The target is 5-carboxymethyl-2-hydroxymuconate isomerase from Rhodobacterales, possibly a single domain of it: MPHADLKYSPDLSFDPQAMFTAIEQTILAHDSGSGDCKCRSYPAEASNHTHLLIEISMLTKPHRDEAFTRTLRDAIAAAVKHHLTQSCYISLAITYSDAMYLTDRHDVG

The starting binder is a nanobody, numbered sequentially along its chain: QVQLQESGGGLVQAGGSLRLSCAASGSVSSSAIVTWYRQAPGKQREWVATMFSNGMPVYASSVEGRFTLSRDNAKNTVYLQMNSLKPEDTAVYYCNLLQGRKNYWGQGTQVTVSS

Co-folded model of the target and the binder:
Amino acid sequence: MPHADLKYSPDLSFDPQAMFTAIEQTILAHDSGSGDCKCRSYPAEASNHTHLLIEISMLTKPHRDEAFTRTLRDAIAAAVKHHLTQSCYISLAITYSDAMYLTDRHDVG
Amino acid sequence: QVQLQESGGGLVQAGGSLRLSCAASGSVSSSAIVTWYRQAPGKQREWVATMFSNGMPVYASSVEGRFTLSRDNAKNTVYLQMNSLKPEDTAVYYCNLLQGRKNYWGQGTQVTVSS
């Protein structure tokens, strides 16, 4: 159950849906057993510098080791840059959930 | 029910060019995601490039500007054009096709770049 949070300076403009698709497809290309990636974007109320911070959280799994994570990080960063038309700082973090993390589906029926 | 065959590898001098092919047969979607990896002896497999479902190519920094992806949907084939080859590019190159949350792998094609 990956999540991606895109936090950015208000002077930065991009198509959020295209960005979300690129992130999800990159994760699936490197880990086809991954669940759907839930993505959100957060324009800052106030900020300095022109920047995008991407925080991705994923479940801990044995195959998601350092080499896997380094490859995925670099692939997501490359994909994201194709959707940015302005010069900006980019920071990307991938973190892994521990055993206390709950994932569930709530159905209203 | 997808089978992949890489081809186009060989021996080439540094600075030379090769074009690799990843030909897919079977039930292949035009929106499948194709990724090239490479692996040198004694090293971990390294990501090279990905062609996304919308046709957008993305490259690892070590090959950007030198390698180019293209797709021929009529032939179900993705090409990796490799220019300005360096000895560091020597590896077995594998293509991976992601479709319907399944990965399909080829057997690989050897690229050897001599100085």

Every structure and outcome here comes from a computed prediction, not from a laboratory measurement.

What does F52V do in the binder's CDR2? The modelled interaction gets weaker. F52 rests against the target's helical residues Q25, T26 and A79, whereas the valine candidate cannot be placed reliably. A small branched side chain probably cannot cover the surface that the ring spans. The starting sequence remains the working design.

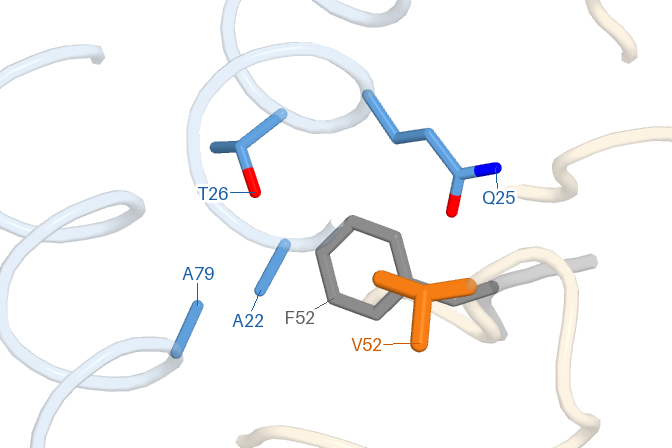
F52V is shown near target A22, Q25, T26 and A79, with the old side chain gray, the new one orange and target residues blue. The close-ups each come from a single predicted structure, whose polar contacts are dashed; the text follows the consensus of the predictions, so the two can differ.

How does F52Q/P57F/Y59E/N103R fare? It weakens the modelled interaction, and its binding position is uncertain. The substitutions remove the F52 ring and alter P57, whose backbone hydrogen-bonds to target H82, Y59, which grazes target A78, and N103, which hydrogen-bonds to target S32. Losing the ring is a plausible cause, but the effects cannot be separated. None is kept.

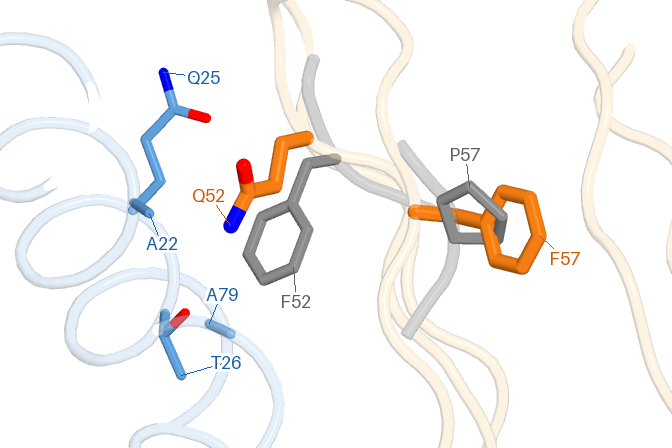
F52Q/P57F is shown with target A22, Q25, T26 and A79.

What happens with S53R in CDR2? The modelled interaction gets stronger. Serine hydrogen-bonds to target Q25, while arginine makes a backbone hydrogen bond with that residue and also lies against it. The long side chain probably helps by adding contact surface. This candidate becomes the working design.

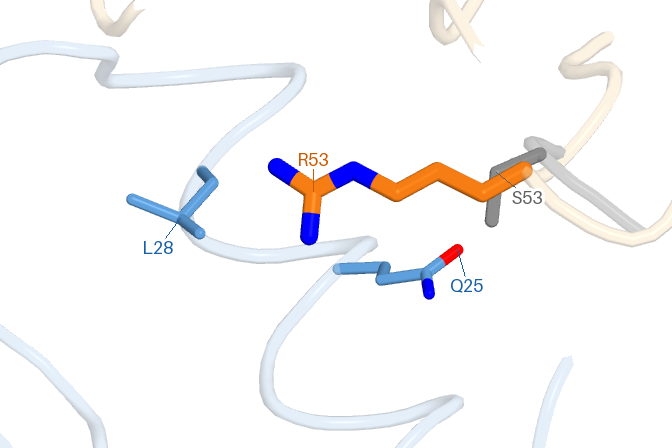
S53R is shown beside target Q25 and L28.

What comes of I33A/F52Y/V58P/L98E? The modelled interaction becomes much weaker, with no dependable arrangement of the complex. In the working design, I33 meets target Q25, F52 covers Q25, T26 and A79, V58 meets A78 and A79, and L98 meets L28 and S32. Shrinking, reshaping or adding polarity to these hydrophobic side chains could each be costly, so the blame is unresolved and the set is dropped.

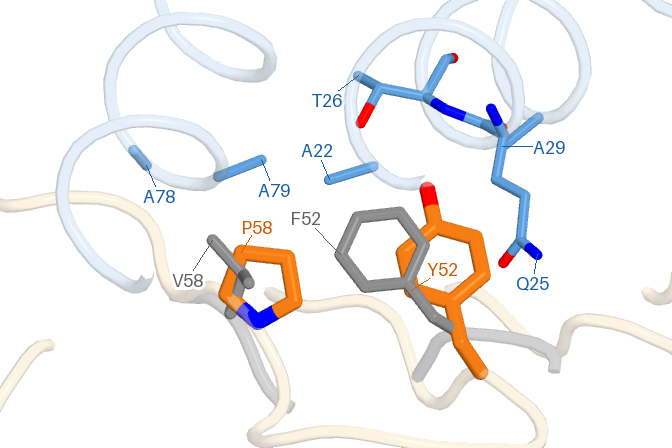
F52Y/V58P is laid onto the earlier design's pose, near target Q25, T26, A78 and A79.

How does V58K in CDR2 turn out? The modelled interaction weakens sharply. Valine sits against the target's helical A78 and A79, and with lysine no trustworthy placement emerges. The alanines' methyl groups offer nothing to offset a charge, which suggests that this spot suits a compact nonpolar residue. V58 stays.

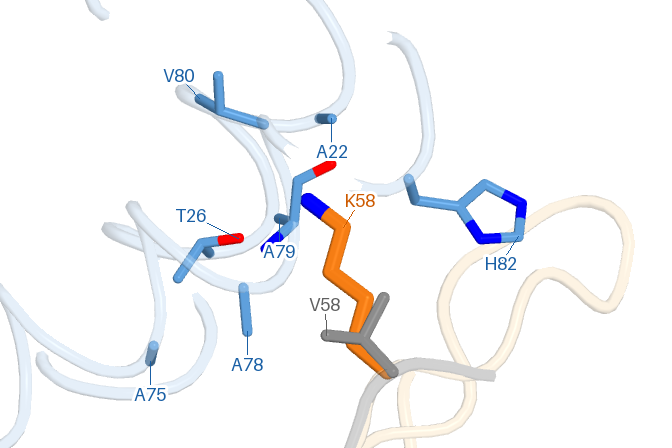
V58K is laid onto the earlier design's pose, near target A75, A78, A79 and H82.

What is the effect of M56A/V58G/R101K/N103R? The result is a far weaker modelled interaction and an unresolved binding position. The first two substitutions trim away side chains that meet target H82 and H83, and A78 and A79, respectively. In CDR3, R101 had touched target L28, hydrogen-bonded to the S34 backbone and formed a salt bridge with D36, while N103 had hydrogen-bonded to S32. With so much disturbed, no single cause stands out, and all are discarded.

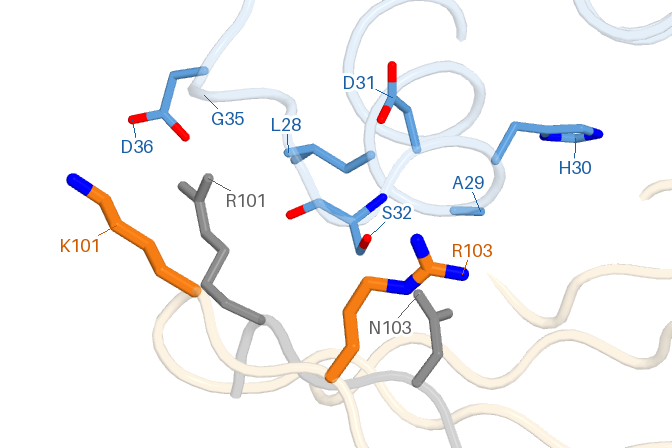
R101K/N103R is shown near target L28, S32, G35 and D36.

What does R53T do? It makes the modelled interaction weaker. Threonine hydrogen-bonds to target Q25, as serine did, but lacks arginine's close packing there. Both short side chains trail the long one, which suggests that a hydrogen bond alone does not make full use of this site. R53 is retained.

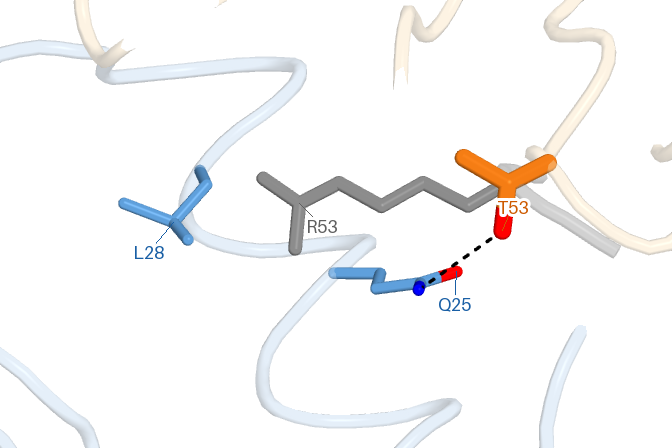
R53T is shown beside target Q25 and L28.

How does L98T in CDR3 fare? The modelled interaction strengthens. Leucine contacts target L28 and S32, while threonine contacts L28 and A29. Nearby, the binder's R101 trades its hydrogen bond to the target's S34 backbone for a backbone hydrogen bond with S32. A shorter side chain may sit more comfortably against this helix end. T98 joins the working design.

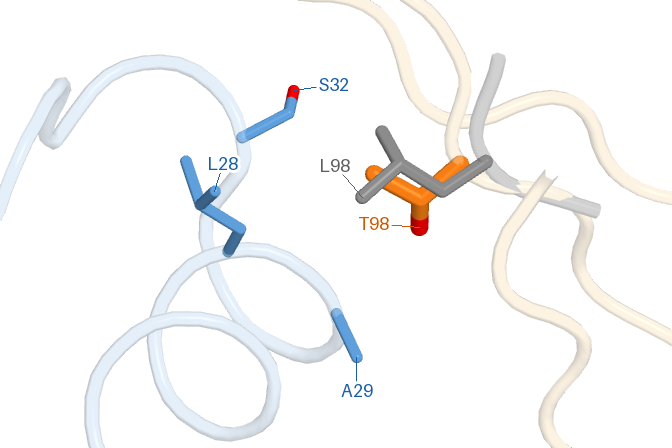
L98T is shown with target L28, A29 and S32.

What follows from T98V? The modelled interaction gets stronger again. Valine contacts target A29 and S32 in place of L28 and A29, and the binder's I33 now reaches A29 too. The gain comes although R101 and N103 each lose a backbone-mediated hydrogen bond with target S32. Valine has threonine's shape with a methyl replacing the hydroxyl, so the site seems to favor a side chain that is both small and nonpolar. V98 is carried forward.

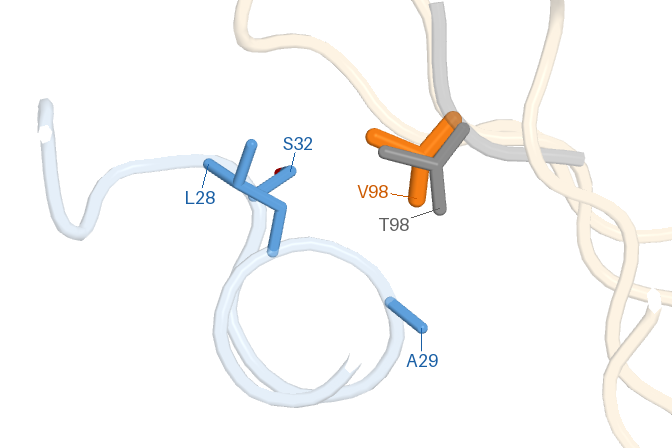
T98V is shown with target L28, A29 and S32.

How does T35I/R101T/K102Y/N103L turn out? The modelled interaction is much weaker. The binder's I35 leans on target A29, which T35 only skimmed. T101 replaces arginine's contact with target G35 by a backbone hydrogen bond with S32, Y102 stays peripheral, and L103 loses asparagine's hydrogen bond to S32. That loss may matter, but the contacts do not explain so large a drop, especially as framework Q44 and W47 gain contacts with target A67 and D74. The candidate is set aside.

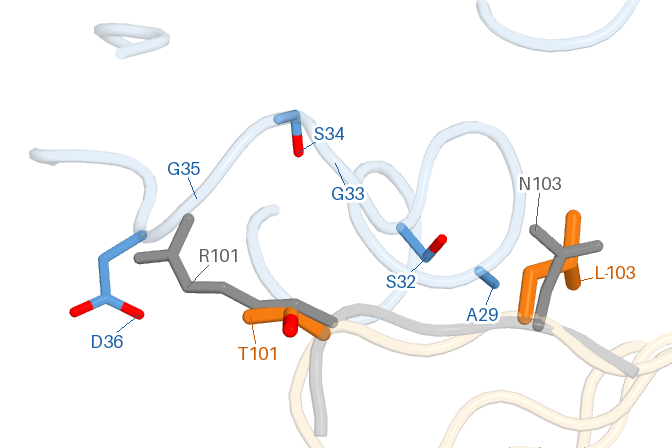
R101T/N103L is shown beside the target's loop from S32 to D36.

What does I33L do in CDR1? The modelled interaction stays about the same. Leucine keeps isoleucine's contacts with target Q25 and A29 and adds L28. These similarly sized hydrophobic residues appear interchangeable here, and an added contact need not bring a gain. The working design keeps I33.

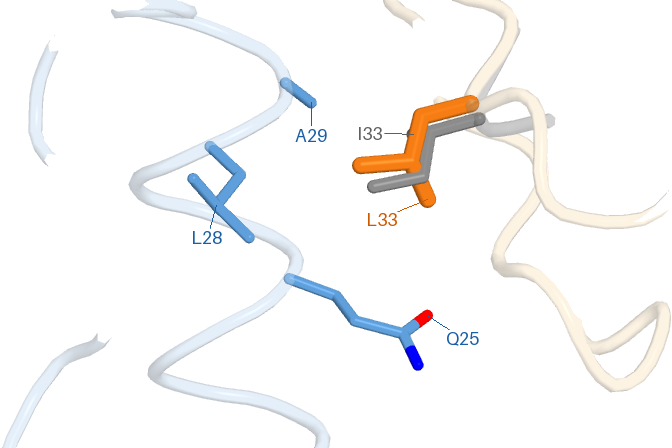
I33L is shown with target Q25, L28 and A29.

What happens with P57M in CDR2? It leaves the modelled interaction essentially unchanged. In the working design P57 only brushes target H82, and methionine does likewise, so this side chain probably contributes little. Proline remains.

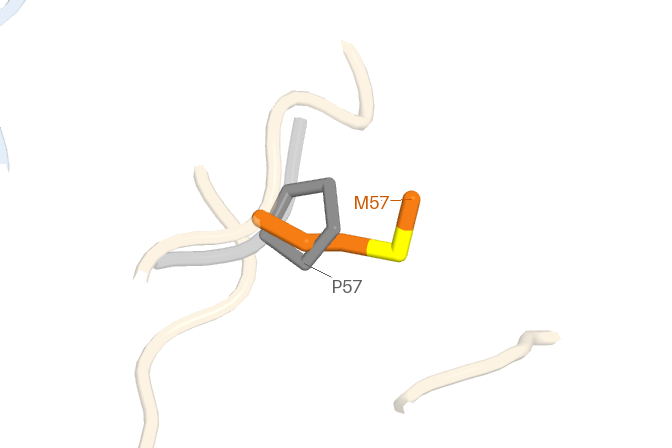
P57M is shown with no target residue close enough to be drawn.

What comes of A32R/I33L/N54D/N103G? A stronger modelled interaction results. Binder positions 32 and 54 have no consistent target contact before or after. L33 again adds target L28, and G103 bonds to target S32 through a backbone hydrogen bond, replacing the bond made by asparagine. Since I33L alone was neutral, the gain presumably involves the other substitutions or their combination, but the contacts do not show how. The whole set enters the working design.

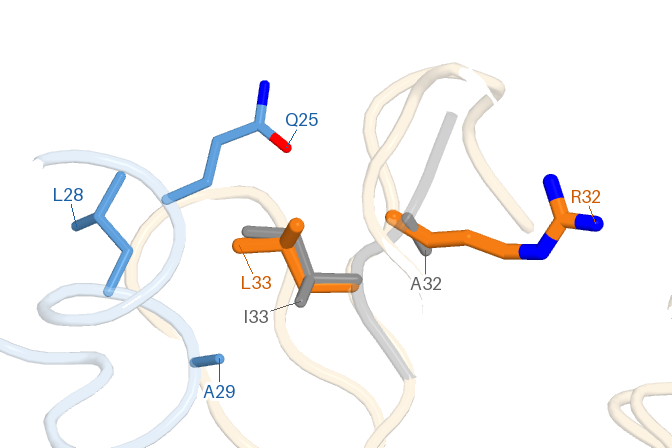
A32R/I33L is shown near target Q25, L28 and A29.

How does K102Q in CDR3 fare? The modelled interaction holds about level. Both lysine and glutamine make only glancing contact with target S32, so the positive charge seems unimportant at this edge of the interface. K102 stays.

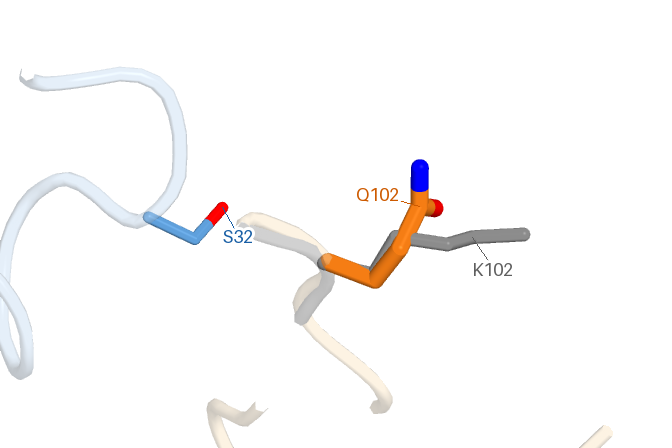
K102Q is shown near target S32.

What is the effect of L33Y? The modelled interaction weakens. Tyrosine meets the same target residues as leucine, Q25, L28 and A29, but the binder's F52 loses touch with A22 and Q25, and R53 loses its backbone hydrogen bond with Q25. Binder Q44 and W47 gain contacts with target A67 and D74, and T50 hydrogen-bonds to H30, without making up the loss. The bulky ring may nudge CDR2 away from the helix. Leucine is kept.

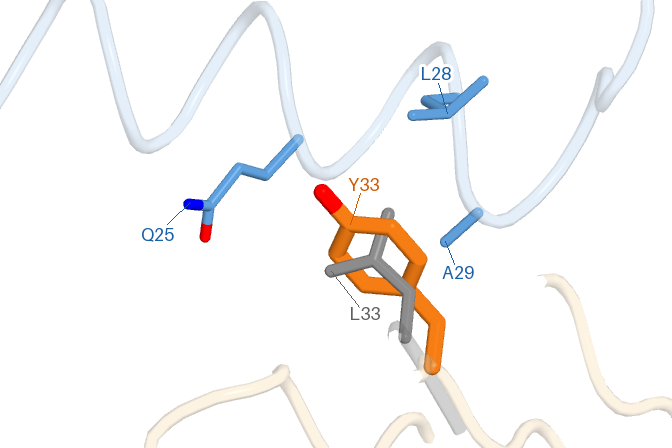
L33Y is shown with target Q25, L28 and A29.

What does L33V/F52L/Y59D/G103I do? The modelled interaction drops steeply, and the complex has no convincing geometry. The substitutions shrink the side chains facing target Q25, L28 and A29 (L33) and A22, Q25, T26 and A79 (F52). They also add a charge near target A78 and put bulk where glycine bonds to target S32. This fits a need for the F52 ring without isolating it. The working design is unchanged.

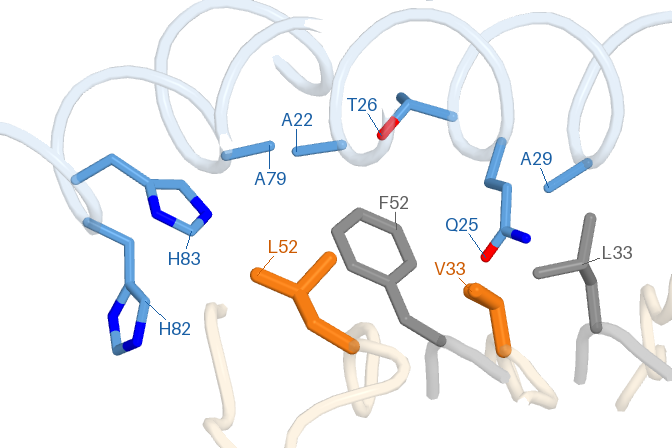
L33V/F52L is shown near target A22, Q25, T26, A29 and A79.

How does L33K turn out? The modelled interaction gets far weaker. Leucine nestles against target Q25, L28 and A29, whereas the lysine candidate cannot be positioned with confidence. Burying a charge against this largely nonpolar patch is probably unfavorable, and L33 remains.

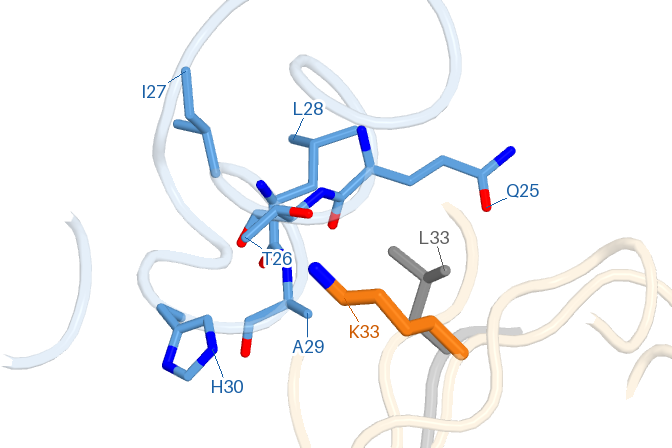
L33K is laid onto the earlier design's pose, near target Q25, L28 and A29.

The best design overall carries A32R/I33L/S53R/N54D/L98V/N103G. Its modelled interaction is much stronger than that of the starting nanobody, and its interface is predicted with confidence: QVQLQESGGGLVQAGGSLRLSCAASGSVSSSRLVTWYRQAPGKQREWVATMFRDGMPVYASSVEGRFTLSRDNAKNTVYLQMNSLKPEDTAVYYCNLVQGRKGYWGQGTQVTVSS

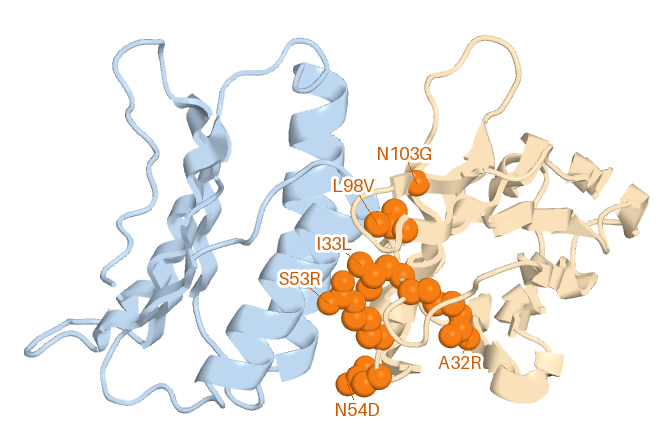
The whole final complex is shown with the target pale blue, the binder pale orange and side chains that differ from the start as orange spheres.

For this target, the predictions favor nonpolar side chains sized to fit its helical surfaces. Binder position 33 suits leucine or isoleucine against target Q25 and A29, and position 98 suits a small valine against A29 and S32. Phenylalanine at 52 spans target A22, Q25, T26 and A79, while valine at 58 covers A78 and A79. At 53, a long arginine that both bonds to and lies along target Q25 is preferred.

The binder's M56 against target H82 and H83, Y37 at H30, W47 at H30, A75 and A78, and G103 at S32 complete the predicted interface, although none was varied alone. Positions 57 and 102 tolerate the substitutions tried there singly.

The predictions argue against lysine at 33 or 58, a bulky tyrosine at 33, a short polar residue at 53, and trading the ring at 52 for a small side chain. They favor a snug fit that preserves CDR2's hold around target Q25 over simply collecting more contacts.